The binder covered a surface of a putative HTH-type transcriptional regulator from the Terrabacteria group that comprised several helices, an exposed strand and neighbouring loops, with charged side chains interspersed among nonpolar ones. All structures and effects on binding described here were computed and await testing in the laboratory.

Target sequence: MARTKEFDEDAVLLKAVRLFWEQGYEKTSMTDLVNHMGVHKRSLYDTFGDKHSLYIKALNRYTQLQSEKKINKENLTAVEAIRQLFDRVITRGEGEYPKGCLIVNTAVELALHDSECKDWVDQRLTDTERLIRELIEAGQQSGELDKRLNAELLSQYINNALIGLRVMIKTTDNRDKLEQIVDTTLSILKK

Starting sequence of the 65-residue minibinder: QNKINVTAESFDFDPVVLAEILKAERKERKRKGDKDDDEENKKIEKQLKEVLKFLKELEKDEEEQ

Here is the predicted structure of the unmutated complex.
Amino acid sequence: MARTKEFDEDAVLLKAVRLFWEQGYEKTSMTDLVNHMGVHKRSLYDTFGDKHSLYIKALNRYTQLQSEKKINKENLTAVEAIRQLFDRVITRGEGEYPKGCLIVNTAVELALHDSECKDWVDQRLTDTERLIRELIEAGQQSGELDKRLNAELLSQYINNALIGLRVMIKTTDNRDKLEQIVDTTLSILKK
Amino acid sequence: QNKINVTAESFDFDPVVLAEILKAERKERKRKGDKDDDEENKKIEKQLKEVLKFLKELEKDEEEQ
């Protein structure tokens, strides 16, 4: 990292994360990265490698930041906890933020042809499905949810709906529509 | 009534990452002394305020156990 004291490696890596998040992988040239990150092209290559290596480092830094926050979900029903995943997506779509999800963008652009990106995406999806499955299972243990529900299959279905919602917030600000989708999605847990 | 306790390290999707990006952008603009675009500075501060408010509400929920 600190071979040169002329820039903060992590700060410029985060600039790359933002640019890839906003523009995606293919639309982002090395010239775009040099200009956006504010480093000499040689320094970018020496520190981060080529565009692909930089992208992988950006994905891993993104993941590391997400994992640094631990969340306790106490005093919630299982359905309430699952709904919060959706509500956070809807709330972010209403702000002046990069919309959507770096995970979805990577899946769409790279996963079919890039095994490192595919594996990264697979792990992110698996982590979210595990979280949702654990919430469903906790609801089954508490008596909130029917023990006959297939928690593994429903967690996959719900995560698929969550991925879809992350795409939709790129195109619509209609909160009522988005909330109706969430209500319908989660209705499969009620019976 | 059927309340549960769940701990998840990867529950929070993007707000932590966005907050760090915005903090880095703010820090870099101050380091360079770049005040050429007051609108961009205002945009960064507005976005950061919104994200930090969201993260604070998330912590508040954890404290209300």

Each design was made from the incumbent, the best design up to that point, and mutations were carried forward only where stated. Mutated residues belong to the binder, and their contact partners to the target.

The first design introduced Lys3Tyr/Leu22Met/Leu58Lys into a loop, the first helix and the second helix, respectively. The original residues had no assignable contacts, because the starting binder could not be placed reliably. The combination was predicted to be neutral, and placement remained uncertain.

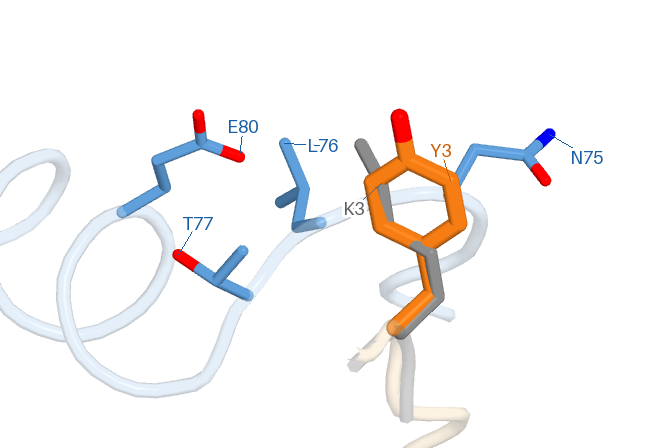
Lys3Tyr, with the old side chain gray, the new one orange, and target Asn75, Leu76, Thr77 and Glu80 blue. These views use one predicted model apiece and draw its polar contacts as dashes; the text counts only contacts that most of the models share.

Asn2Pro/Phe11Ile/Gln47Asn changed two loop positions and the second helix, again without known partners. It ranked about level with the start and yielded no dependable binding mode.

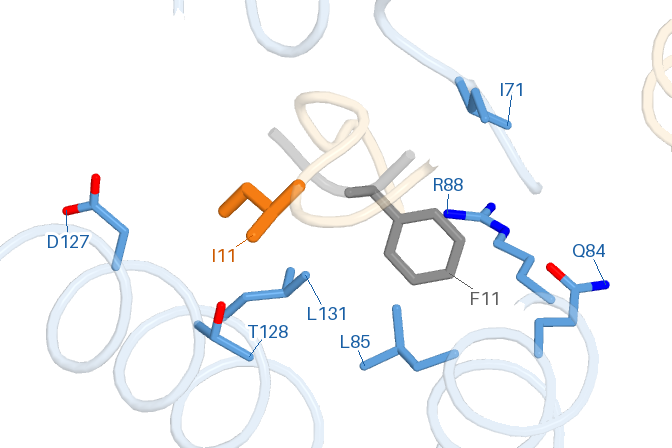
Phe11Ile with target Ile71, Leu85, Arg88 and Leu131.

Gln1Leu/Lys46His altered the N-terminus and second helix of the same unplaced binder. Predicted affinity was essentially unchanged, and the interface stayed undefined.

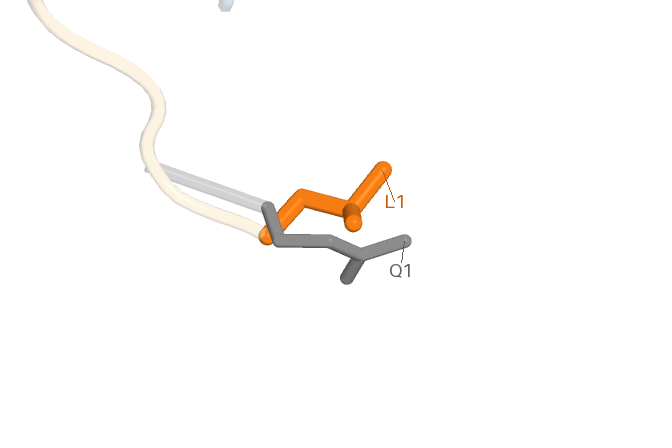
Gln1Leu, with no target residue near enough to draw.

Gln1Gly/Phe13Leu/Lys43Arg likewise replaced residues of unknown contacts. This design ranked better and became the incumbent. The binder now had a defined position, with loop residue Leu13 against target Ile71 and Arg88, while Gly1 and Arg43 made no persistent contact. Leucine may have fitted this site better than an aromatic ring, although its effect was not isolated.

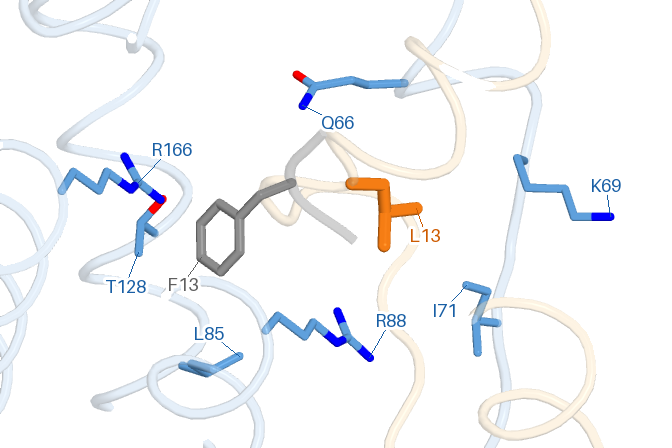
Phe13Leu with target Gln66, Ile71 and Arg88.

Glu9Pro/Asp12Gly replaced a strand glutamate salt-bridged to target Lys70 and a loop aspartate salt-bridged to Arg166. The result was a predicted gain, and both mutations were kept. Pro9 rested against Ser67 and Lys70, and the backbones of Gly12 and Leu13 hydrogen-bonded to target Gln66. A rigid proline and a flexible glycine may together have reshaped the loop enough to outweigh the lost charge pairs.

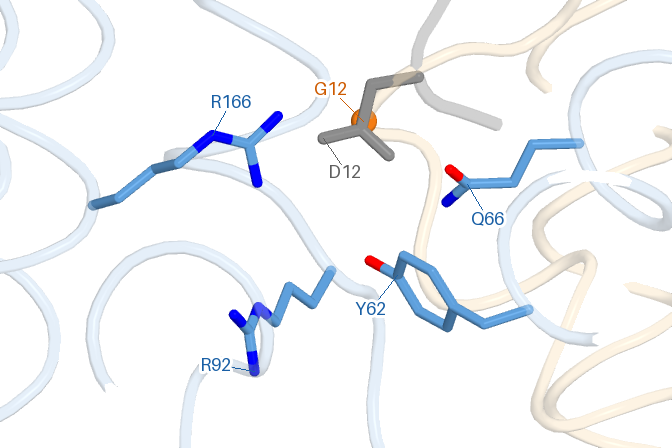
Asp12Gly with target Tyr62, Gln66, Arg92 and Arg166.

Leu13Phe/Phe54Glu changed the leucine beside target Ile71 and Arg88 and a second-helix phenylalanine lying on Thr91. Predicted affinity was lower. Phe13 kept the packing partners but lost the backbone bond to Gln66, and Glu54 hydrogen-bonded to Tyr97, leaving Thr91. Either a displaced loop or the loss of aromatic packing could have been responsible.

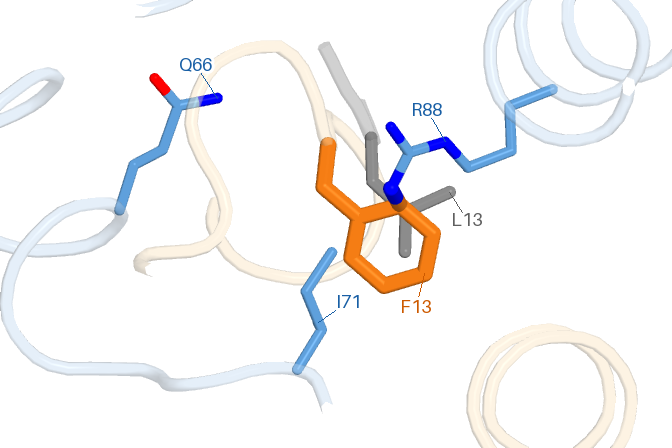
Leu13Phe with target Gln66, Ile71 and Arg88.

In Leu18Met/Gln47Asn, the original first-helix leucine touched target Trp21 and Tyr97, whereas the glutamine only grazed Arg18 and Glu96. The pair was predicted to be beneficial and was carried forward. Met18 additionally reached Pro98, and Asn47 hydrogen-bonded to the Glu96 backbone. The flexible methionine and shorter amide probably improved the fit to this target loop.

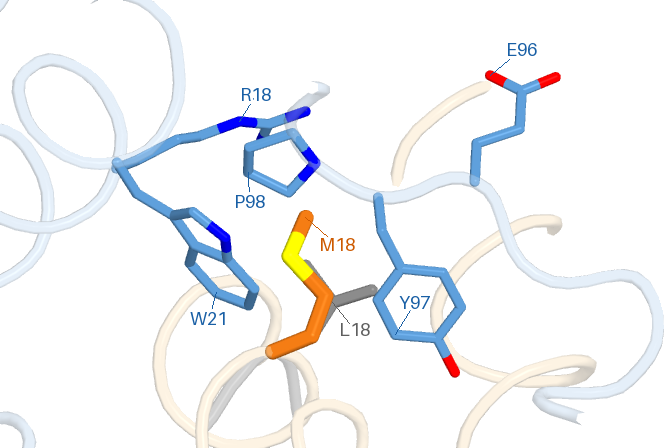
Leu18Met with target Trp21, Tyr97 and Pro98.

Val16Leu/Met18Val exchanged a valine contacting target Lys69 and the methionine spanning Trp21, Tyr97 and Pro98. A large predicted loss followed. Leu16 still touched Lys69, but Val18 fell short of Pro98, and binder residues 9 to 11 lost contacts with Lys70 and Gln66. Valine's short reach and poor helix propensity plausibly contributed.

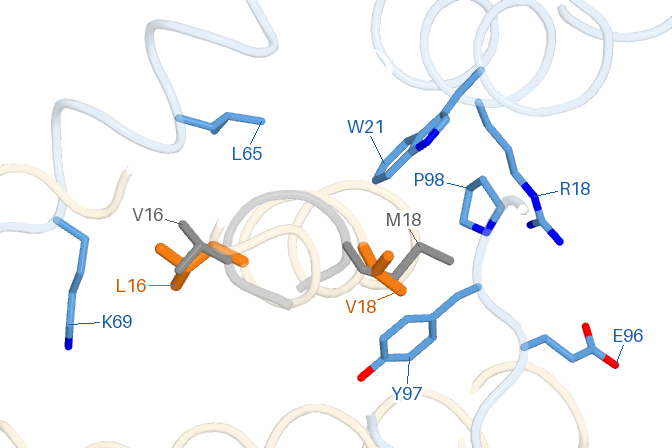
Met18Val and Val16Leu with target Trp21, Lys69, Tyr97 and Pro98.

Leu13Glu/Arg31His replaced the leucine against target Ile71 and Arg88 and an arginine that brushed Glu6 and Phe7. The design ranked worse. Glu13 formed a salt bridge with Arg88 but gave up Ile71 and the bond to Gln66, while His31 had no stable partner. Charge pairing apparently did not substitute for nonpolar packing here.

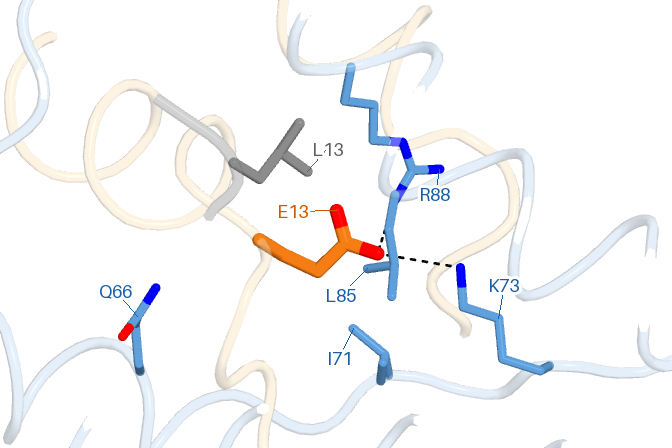
Leu13Glu with target Gln66, Ile71 and Arg88.

Asn2Pro/Phe11Ile/Glu62Gly altered three loop residues: Asn2 touched target Glu144, Phe11 lay on Gln66, Ser67 and Asp127, and Glu62 met Lys73. Predicted affinity hardly moved. Pro2 added Ser142, Ile11 shifted to Asp127 and Thr128, and Gly62 only skimmed the target strand. These positions were perhaps tolerant, or their effects cancelled.

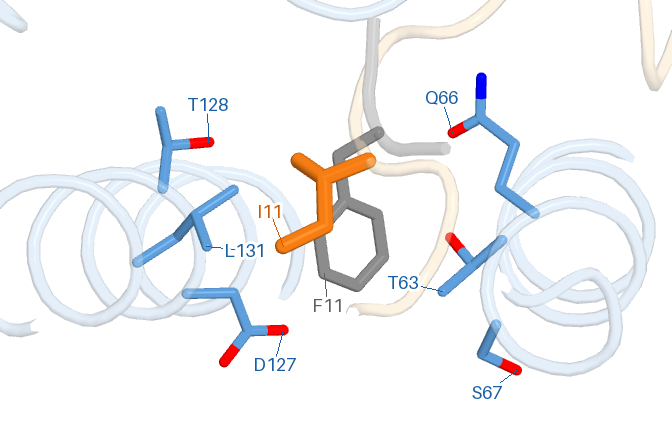
Phe11Ile with target Gln66, Ser67, Asp127 and Thr128.

Ile4Thr/Phe11Ile combined the same phenylalanine replacement with a change to Ile4, which paired through its backbone with target Asn75 and Leu76 and packed against Ala78 and Ala138. This was predicted to be deleterious. Thr4 lost the pairing and touched Ser142, and Ile11 moved to Leu85. Since Phe11Ile had appeared in neutral designs, the smaller, polar threonine was the likelier cause.

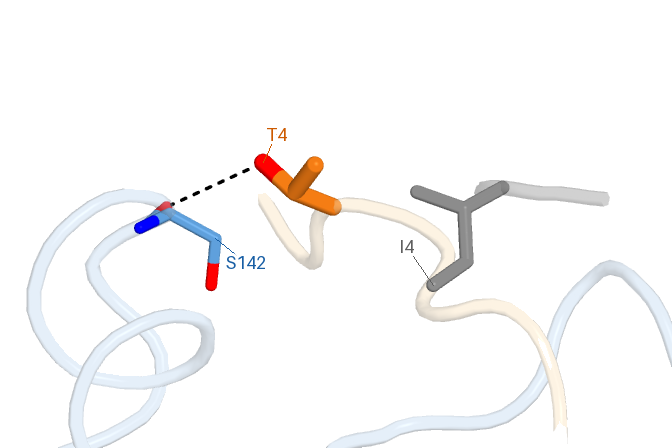
Ile4Thr with target Ser142, the old binder overlaid on the new pose.

Ile4Leu/Ala24Leu changed that strand isoleucine together with a first-helix alanine facing target Ala11. It ranked below the incumbent. Leu4 preserved the pairing and packing, Leu24 added Lys15, and binder Phe11 lost Gln66. These contacts did not clearly explain the result.

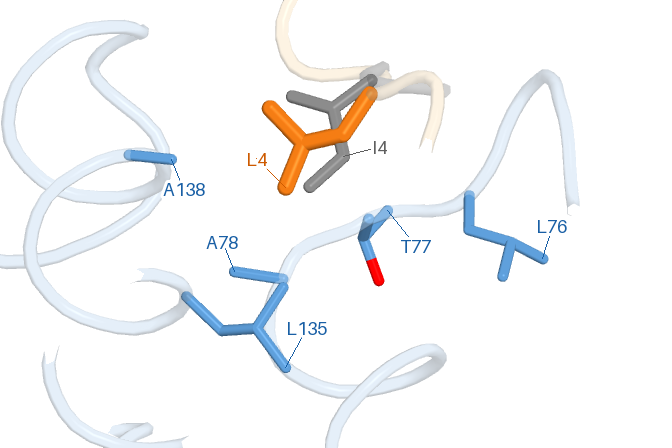
Ile4Leu with target Leu76, Ala78 and Ala138.

Glu59Asp/Glu62Lys replaced one glutamate salt-bridged to target Lys69 and another touching Lys73. The predicted effect was neutral. Asp59 traded the salt bridge for a hydrogen bond to the Asn72 backbone, possibly an even exchange, and Lys62 made no lasting contact.

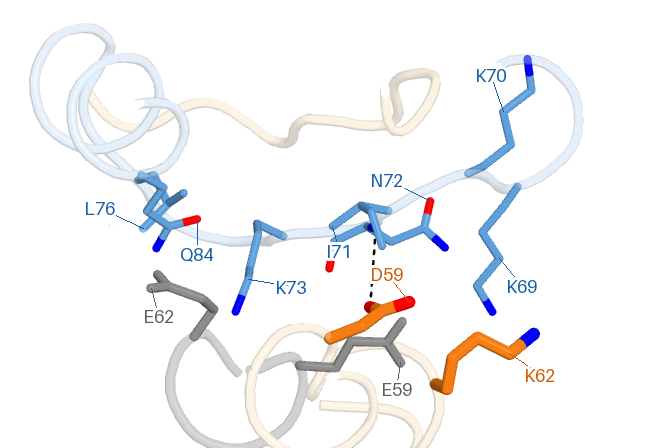
Glu59Asp and Glu62Lys with target Lys69, Asn72 and Lys73.

Leu58Tyr changed a single second-helix residue whose backbone hydrogen-bonded to target Lys73. Predicted affinity was higher, and the design became the incumbent. Tyr58 kept that bond, packed against Ile71 and Lys73, and hydrogen-bonded to Arg88, which also engaged the backbones of binder Pro9 and Phe11. The ring probably covered the target strand while the hydroxyl helped position the arginine.

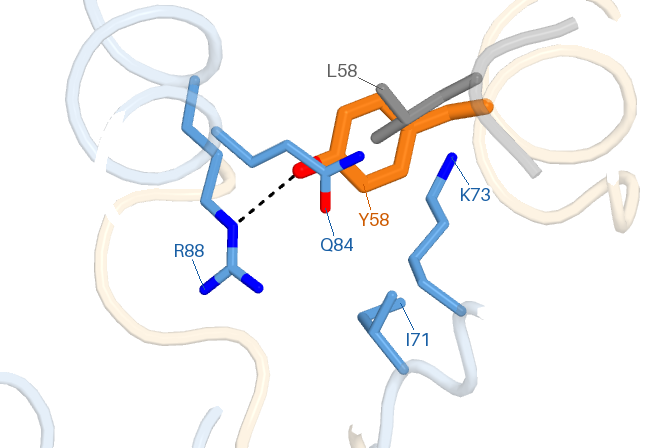
Leu58Tyr with target Ile71, Lys73, Gln84 and Arg88.

Pro9Asp/Phe11Leu/Asn47Gln replaced the proline on target Ser67 and Lys70, the phenylalanine on Gln66, Ser67 and Asp127, and the asparagine bonded to Glu96. The design ranked far worse. Asp9 lost Lys70, Leu11 retained only its backbone bond to Arg88, and Gln47 no longer bonded to Glu96. Loosening of several sites at once may account for the size of the predicted loss.

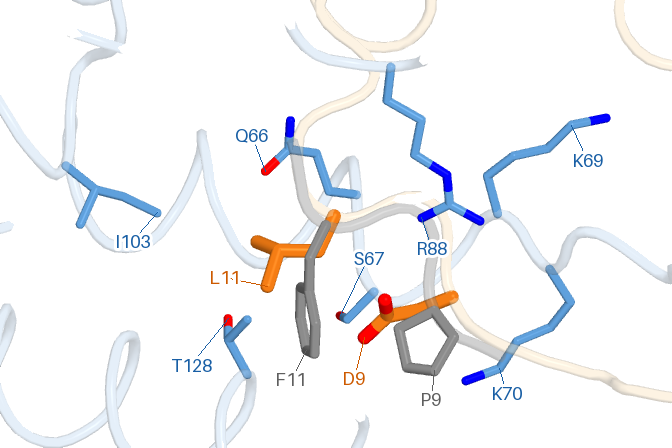
Pro9Asp and Phe11Leu with target Gln66, Ser67, Lys70 and Arg88.

Met18Ile/Arg31Glu changed the methionine, now against target Arg18, Tyr97 and Pro98, and the arginine, now bonded to the Glu6 backbone and resting on Phe7. The outcome was a predicted loss. Ile18 touched Trp21, Tyr97 and Pro98, Glu31 disengaged, and binder Ala24 and Glu25 lost packing on Leu14 and Arg18. Beta-branching may have shifted the helix, or the target's acidic N-terminal segment may have repelled the glutamate.

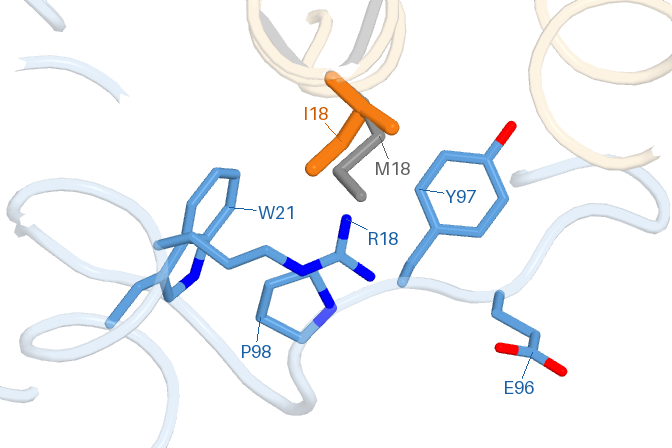
Met18Ile with target Arg18, Trp21, Tyr97 and Pro98.

Pro9Tyr/Arg31Leu substituted the proline beside target Ser67 and Lys70 and the arginine at Glu6 and Phe7. Predicted affinity was lower. Tyr9 reached Lys73, Gln84, Leu85 and Leu131, but binder Thr7 and Ser10 lost hydrogen bonds to Asn72 and Gln66, and Leu31 found no steady partner. The ring may have gained its contacts at the expense of strand alignment, although removing the arginine could also have mattered.

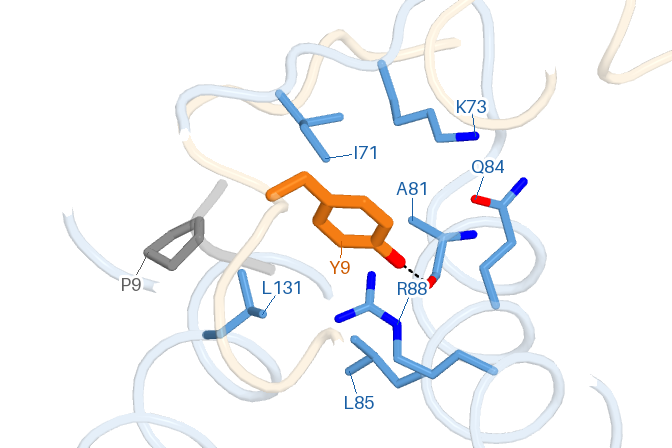
Pro9Tyr with target Ile71, Lys73, Gln84, Leu85 and Leu131.

The best design overall carried Gln1Gly/Glu9Pro/Asp12Gly/Phe13Leu/Leu18Met/Lys43Arg/Gln47Asn/Leu58Tyr. It ranked far better than the start and had a confidently predicted interface.

Final sequence: GNKINVTAPSFGLDPVVMAEILKAERKERKRKGDKDDDEENKRIEKNLKEVLKFLKEYEKDEEEQ

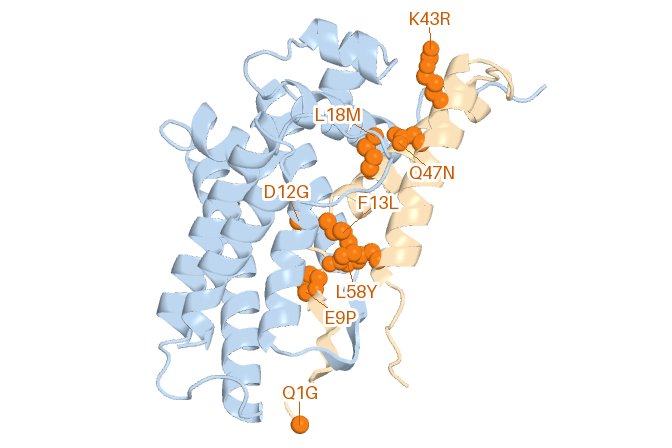
The final complex, with the target pale blue, the binder pale orange and side chains that differ from the start as orange spheres.

The predictions favored a binder whose residues 4 to 10 paired with the backbone of target residues 69 to 76, with a nonpolar side chain at position 4 and proline at 9. The following loop fared best with Gly12 and Leu13 near target Gln66, Ile71 and Arg88, and Phe11 supplied further packing. On the helices, the preferred side chains were a flexible methionine at 18 against target Tyr97 and Pro98, arginine at 31 beside Glu6, a short amide at 47 for Glu96, and tyrosine at 58 linking Ile71, Lys73 and Arg88. Only the tyrosine was tested alone, so the other preferences are inferences from combinations. On the same basis, the predictions disfavored threonine at 4, aspartate or tyrosine at 9, aromatic or acidic residues at 13, beta-branched residues at 18, and salt bridges obtained at the cost of packing and backbone hydrogen bonds.